A minibinder against a threonyl-tRNA synthetase editing domain

The surface that this binder covers is an exposed strand edge, the loop that follows it, and a neighbouring patch of aromatic and aliphatic side chains. It belongs to a threonyl-tRNA synthetase editing domain-containing protein from candidate division MSBL1. Every structure and outcome here reflects how a computational model sees the interface, and none is a laboratory measurement.

Target sequence: MKLLFNHVSKFKYRATEKTKIGKGIGEDEKSGETEEALLIKICSESGDDDSTIERALEEIEDVSDQIGVEIFVLFPWAHLSQDLASPETAEEMMEELKNRLESEGFEVLKAPFGWYKEWELESKGHPISVLSRAV

Starting binder, 64 residues: QKYEDDRIQMRFILLDPKYGKAKVIIKYDGKEYVLYLSGKRDKVEKLLVFLQRFFARLLGFSDV

Co-folded model of the target and the binder:
């Protein structure tokens, strides 16, 4: 799994069109926005499993501690790898990460898998405001 | 040295996720820089990530 972290002062998205693999989503999922958050662009890879989820959570919480932000945005981002998981696995892993973070009391906004999305971010400008991890 | 995040604002906007149109706004030291990007979506998005890293690391350090 590849993770790209971005410390943002603002993030918003709007789902515009379903892709071939997209499913119907509720109106509350079609758009979302936050103020200051940790934006996490996520690419699931072939061979990702439950141990990958545990390592991803460790990295997410480590970065959260370093920047002092406890609001997360999970955003699917296939451009981080050439060795992609199946669409089904990728969607399941996104949902599992969301559920695990929420079970720890974190606020999580998850962008819908399988949709084209317009988005805007306002990036923080410090040395650790953009980080990458491979787990 | 003191790190000052307020000297830089970076906005990255995906305007058209299907046809690869984006806008980047950098505000630094009282000046505004605007870039318009167009091309294949995946190339535009990769360039946005590159620019995010470049500006965050180059412009987000202490005064030089």
């Amino acid at each position: 799994m590849k993770l790209l972290f971005n410390h943002v002062s603002k993030f918003k998205y709007r789902a515009t069109e379903k892709t071939k693999i997209g499913k119907g989503i509720g109106e509350d999922e079609k758009s979302g926005e936050t103020e200051e958050a940790l934006l996490i662009k996520i690419c699931s890879e072939s061979g990702d499993d439950d141990s990958t989820i545990e390592r991803a959570l460790e990295e997410i919480e480590d970065v959260s501690d370093q920047i002092g932000v406890e609001i997360f945005v999970l955003f699917p981002w296939a451009h981080l790898s050439q060795d992609l998981a199946s669409p089904e696995t990728a969607e399941e892993m996104m949902e599992e990460l969301k559920n695990r973070l929420e079970s720890e009391g974190f606020e999580v906004l998850k962008a819908p898998f399988g949709w084209y999305k317009e988005w805007e971010l306002e990036s923080k400008g410090h040395p650790i405001s953009v980080l990458s991890r491979a787990v | 040295q003191k790190y000052e995040d307020d000297r830089i604002q970076m906005r990255f906007i995906l305007l058209d996720p299907k046809y690869g149109k984006a806008k980047v706004i950098i505000k630094y030291d009282g000046k505004e820089y605007v870039l318009y990007l167009s091309g294949k979506r995946d190339k535009v998005e990769k360039l946005l990530v590159f620019l995010q890293r470049f500006f965050a690391r180059l412009l987000g350090f202490s005064d030089v």

At the start, the binder's first strand pairs with the target's edge, Met10 with Ser123, Phe12 with Leu121 and Leu14 with Trp119. Its helix lies across the target's Leu4, Trp77, His79 and Val130. Each step mutates the parent, the best design so far, and is compared with it. Residues numbered above 64 always belong to the target.

In silico, the first mutation, P17A, should not alter affinity. Pro17, in the loop after the binder's strand, rests against Tyr116, Lys117 and Glu118, whereas alanine reaches only Lys117. The binder's helix gains hydrogen bonds to Trp77 and His79 while its tail lets go of Gly125 and Pro127. The changes may offset one another, and the parent stays.

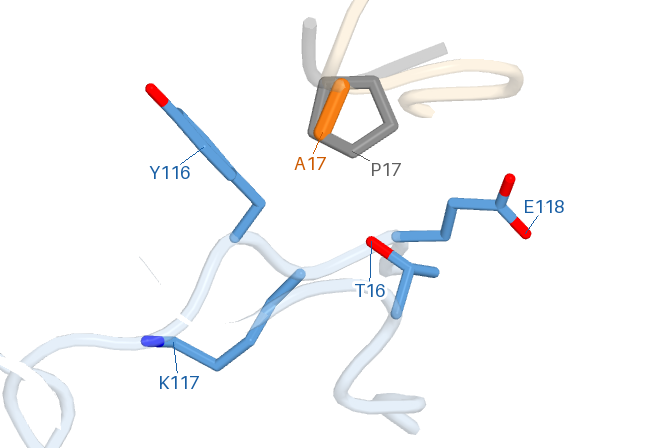
P17A near the target's Tyr116, Lys117 and Glu118, with the old side chain gray, the new one orange and target residues blue. In every panel, a dashed line is a polar contact in that particular model; the discussion ignores those that don't recur across predictions.

R57H is expected to leave binding as it is. Arg57, on the binder's helix, only grazes Pro127 and Val130, and histidine finds no lasting partner. There seems to be little to lose here, and the mutation is not kept.

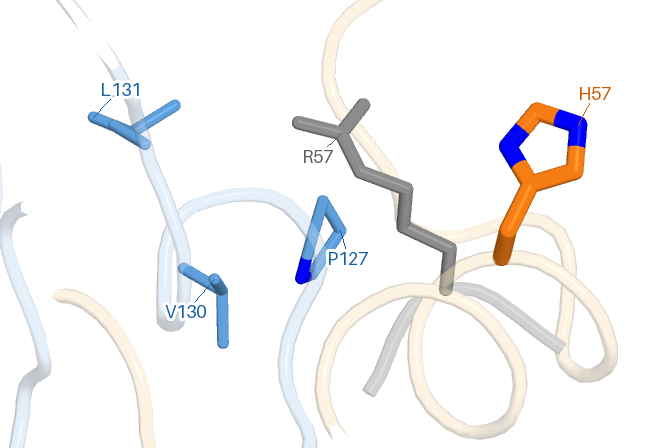
R57H beside the target's Pro127, Val130 and Leu131.

For F12W, E45M, Q52W and A56I together, the prediction is a decline from the parent. The variant has no reliable pose, so its contacts cannot be read. Phe12 had packed on the target's strand, Glu45 had hydrogen-bonded to His79, and Gln52 and Ala56 had lightly touched the target from the helix. Added bulk may crowd the interface, but no single mutation can be blamed, and all are dropped.

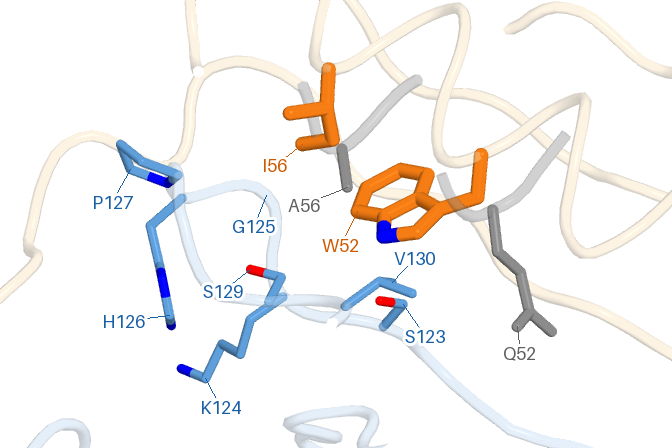
Q52W and A56I with the target's Ser123 to Pro127, Ser129 and Val130.

The computed affinity of the P17G, K46R and D63K variant comes out ahead. The binder's Gly17 replaces proline's packing with a backbone hydrogen bond to Lys117, perhaps because glycine frees the loop to turn. On the helix, Arg46 bonds to the backbone of His79, which lysine only brushed. Position 63, in the tail, has no stable contact before or after. The credit cannot be divided, and all three enter the parent.

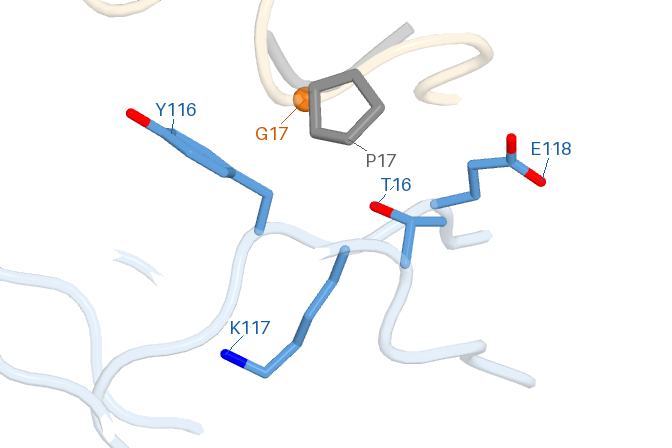
P17G among the target's Thr16, Tyr116, Lys117 and Glu118.

Tested alone, E45M should not change the modelled affinity. The binder's Glu45 both packs against and hydrogen-bonds to Trp77 and His79, and methionine retains only the packing. Covering these rings may matter more than bonding to them, although a new hydrogen bond from the binder's Gln52 to the target's Lys41 could be compensating. Glu45 remains.

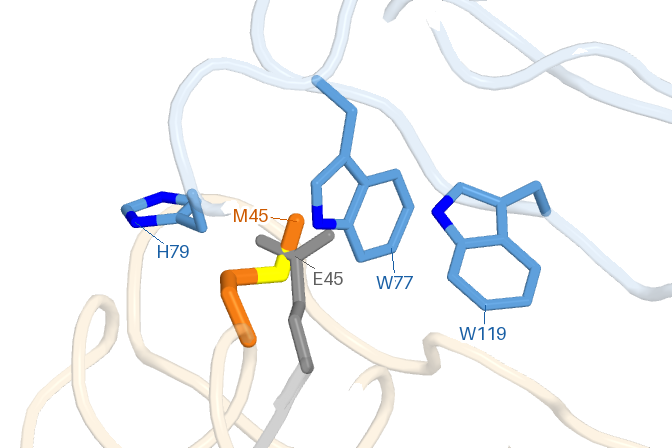
E45M against the target's Trp77, His79 and Trp119.

I13V is expected to make no real difference to binding. Both side chains are β-branched, which suits the binder's strand, and both lie against Glu120. The extra carbon of isoleucine appears to add little, and the parent is unchanged.

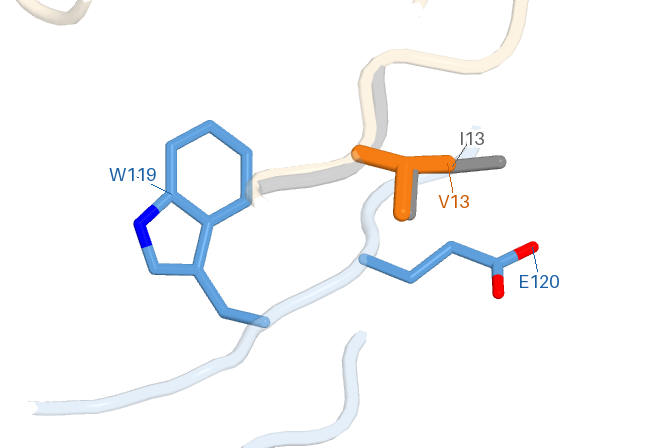
I13V next to the target's Trp119 and Glu120.

With F12P, predicted affinity falls far below that of the parent, and no dependable pose emerges. Phe12 sits in the middle of the binder's paired strand, bonding to the backbone of Leu121 and packing on Trp119, Leu121 and Ser123. Proline has neither an amide hydrogen nor an aromatic ring, so it probably undermines pairing and packing at once. It is discarded.

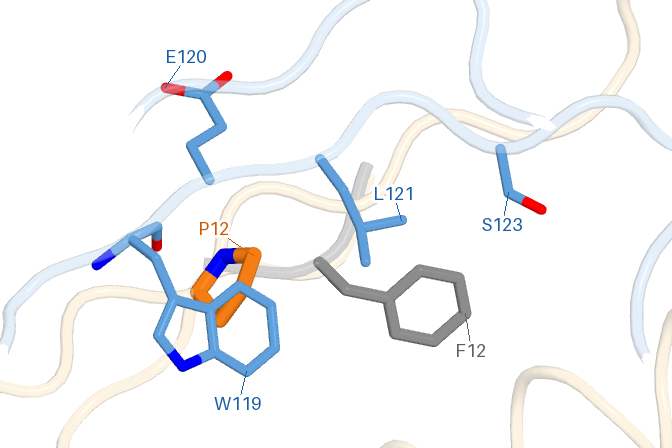
F12P laid onto the parent's pose, with the target's Trp119, Glu120, Leu121 and Ser123.

The L14P variant, set against the parent, comes out ahead in predicted affinity. Leu14, toward the end of the binder's strand, had paired with and packed on Trp119. Proline instead rests on the target's Thr16, Lys117 and Glu118, and the pose shifts. The binder's Ile8 takes over Ser123 from Met10, and Phe12 now pairs with Trp119, so the strand has slid by two residues. The binder's Asp6 gains a hydrogen bond to the target's Ser9 and a salt bridge to Lys124, though it also nears the like-charged Glu122. Proline plausibly disfavors the old register while fitting the end of the new one. This variant becomes the parent.

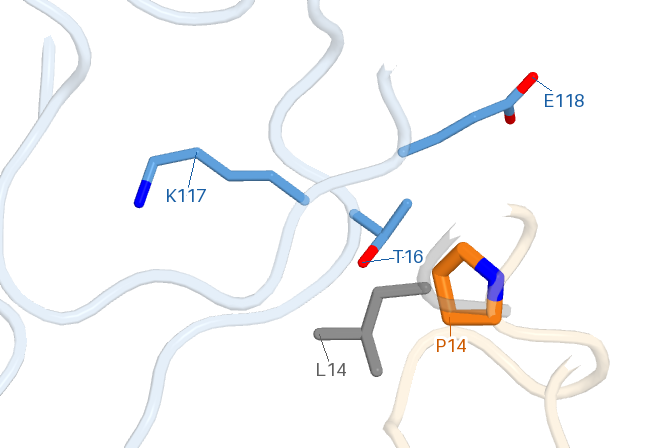
L14P with the target's Thr16, Lys117 and Glu118, the old binder laid onto the new pose.

In silico, D6N, I8L, Q9K and R53I together should raise affinity. The binder's Asn6 keeps the bond to the target's Ser9, adds a backbone bond to Ser123 and removes the charge near Glu122, while the binder's Asp5 takes up the salt bridge to Lys124. On the strand, Leu8 pairs with Ser123 as isoleucine did, and Lys9 lies on Glu122 as glutamine did, now with a complementary charge. On the helix, Ile53 packs on the target's Leu4, which arginine hardly reached. Better charge matching and nonpolar packing may both contribute, and the four are carried forward together.

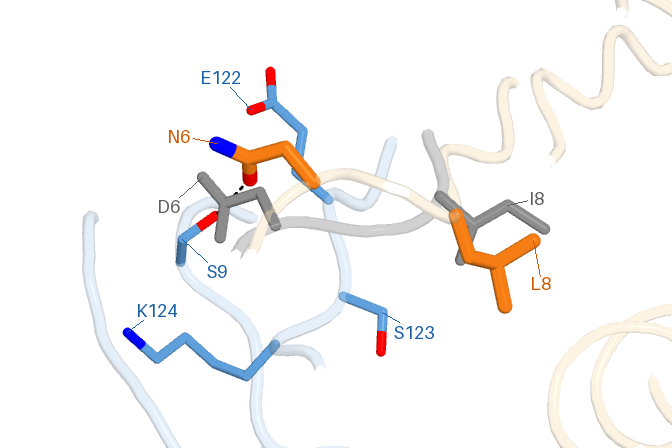
D6N and I8L near the target's Ser9, Glu122, Ser123 and Lys124.

I13V, tried on this parent, is expected to leave binding unchanged. In the shifted register, the binder's Ile13 just skims Glu118, and valine packs against it. The position seems indifferent to this small difference in size, and isoleucine stays.

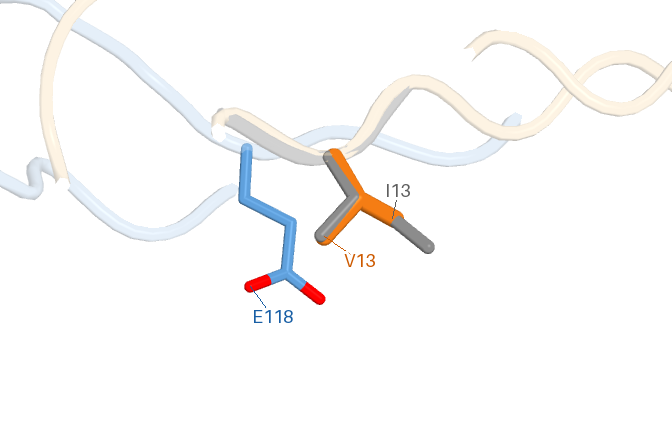
I13V beside the target's Glu118.

For G60M, the prediction shows no departure from the parent. Methionine in the binder's tail packs on His126 and Pro127, which glycine scarcely met. However, the binder's Phe61 loses Lys124 and Gly125, and its Asn6 loses the bond to Ser123. The new packing appears to be a trade, and it is not adopted.

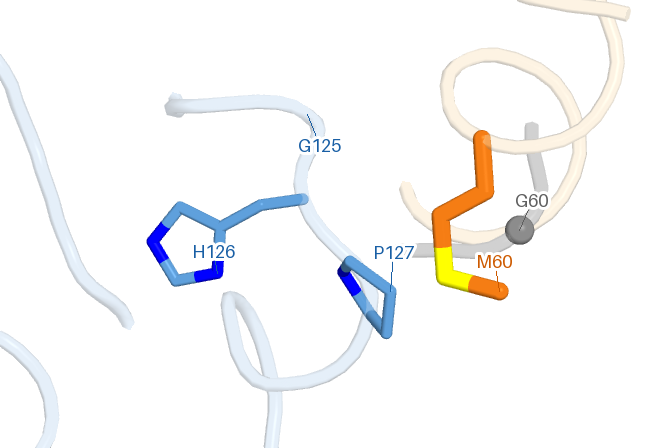
G60M against the target's Gly125, His126 and Pro127.

The computed affinity of the R11N variant comes out far behind. Arginine and asparagine both pack on Glu120 from the binder's strand, so that contact does not explain the drop. Elsewhere, the binder's Gly17 and Lys18 lose the target's Thr16 and Glu17, and its Leu48 leaves Trp119. A long, positive side chain probably suits this acidic stretch, and asparagine is also a poorer strand former. Arg11 is retained.

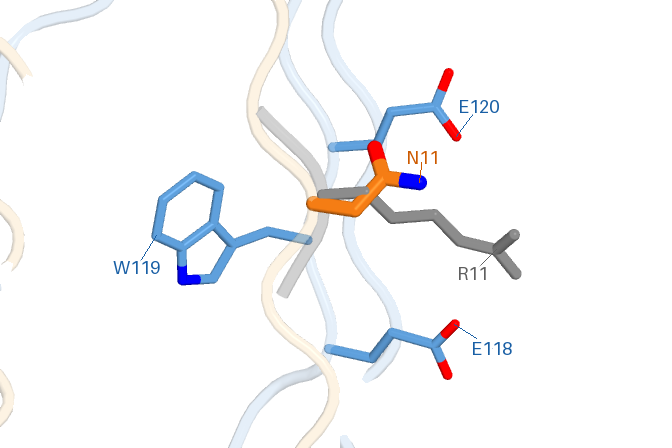
R11N with the target's Glu118, Trp119 and Glu120.

K63I should raise the modelled affinity. Lys63, near the tip of the binder's tail, has come to rest on Pro127 and Ile128. Isoleucine instead packs on Val130 and forms backbone hydrogen bonds with Val130 and Ser132. The binder's Phe61 settles onto His126, Pro127 and Val130, although its Ile53 leaves the target's Leu4. A nonpolar, β-branched residue likely helps the tail lie extended along this second target strand. The mutation joins the parent.

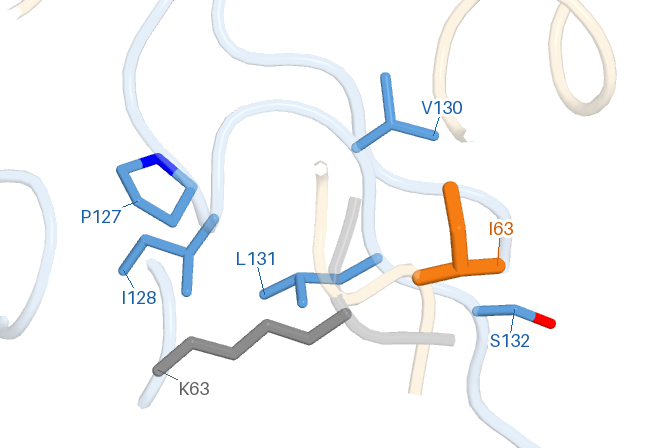
K63I among the target's Pro127, Ile128, Val130, Leu131 and Ser132.

F12V, Y19H, E45R and F61L together are expected to weaken binding greatly. The binder's Val12 still pairs with and packs on Trp119, and Arg45 still covers Trp77 and His79, with altered hydrogen bonding. In the binder's loops, His19 gives up tyrosine's hold on Tyr116 and the Lys117 backbone, and Leu61 loses all of phenylalanine's packing between Gly125 and Val130. The loss of these large rings is a plausible cause, though neither change is tested alone. The set is dropped.

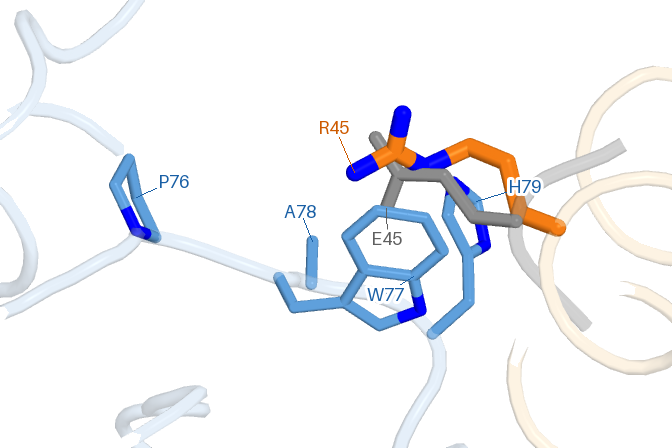
E45R near the target's Pro76, Trp77, Ala78 and His79.

For L8V, R11K, Y19V and R41L, the prediction is a steep decline from the parent. The binder's Val8 keeps the pairing with Ser123, and its Leu41 holds Tyr116 as arginine did while adding His79. Its Lys11 still touches Glu120 but lacks the salt bridges that arginine makes to Glu118 and Glu120 in this parent, so charge alone may not suffice. Its Val19, like histidine, loses Tyr116 and Lys117. Positions 11 and 19 are the likeliest causes, without being isolated, and nothing is kept.

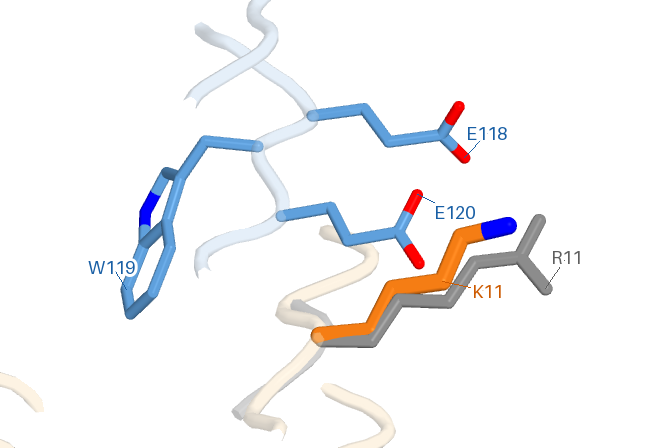
R11K with the target's Glu118, Trp119 and Glu120.

The predicted affinity of the K9Y variant comes out far behind the parent's. On the binder's strand, lysine lies along Glu122, whereas tyrosine turns to Glu120, packing on it and making a hydrogen bond. The binder's Tyr3 loses Pro127, and its Asp5 loses the salt bridge to Lys124. A bulky neutral ring seems to fit here less well than a slender polar side chain, and may unsettle the binder's N-terminal loop. Lys9 stays.

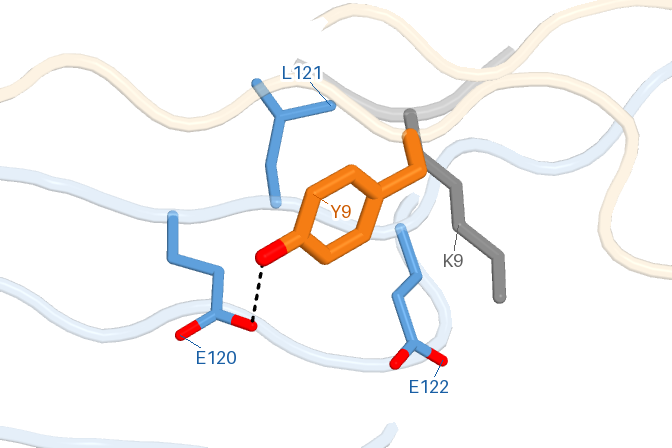
K9Y beside the target's Glu120, Leu121 and Glu122.

The best design overall is the parent produced by K63I. It carries D6N, I8L, Q9K, L14P, P17G, K46R, R53I and D63I relative to the start. Its interface is modelled with confidence, and it is predicted to bind far better than the starting binder.

Final binder: QKYEDNRLKMRFIPLDGKYGKAKVIIKYDGKEYVLYLSGKRDKVERLLVFLQIFFARLLGFSIV

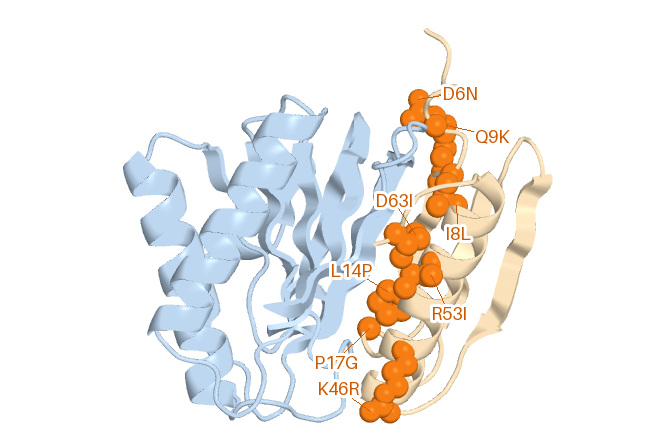
The final complex, with the target pale blue, the binder pale orange and side chains that differ from the start as orange spheres.

The predictions favor, above all, a strand paired with the target's edge, with binder residues 8, 10 and 12 opposite Ser123, Leu121 and Trp119, and proline at 14 where the pairing ends. Met10 and Phe12 supply nonpolar packing, while the long, basic Lys9 and Arg11 face Glu118, Glu120 and Glu122. Ahead of the strand, the favored design has a neutral Asn6 near Glu122 and an acidic Asp5 at Lys124.

Around this strand, the models favor covering the target's rings and nonpolar patches. The binder's Tyr19 lies on Tyr116, its Leu48 and Val49 on Trp77, and its Phe61 on the loop around Pro127, while a branched, nonpolar residue at 63 secures the tail against Val130. Binder positions 13, 45, 57 and 60 tolerate the single substitutions tried without predicted gain. The predictions argue against proline in the middle of the paired strand, asparagine at 11 and tyrosine at 9. Less certainly, since these changes come only in groups, they also disfavor lysine at 11, smaller side chains at 19 and 61, and added bulk at 12, 52 and 56.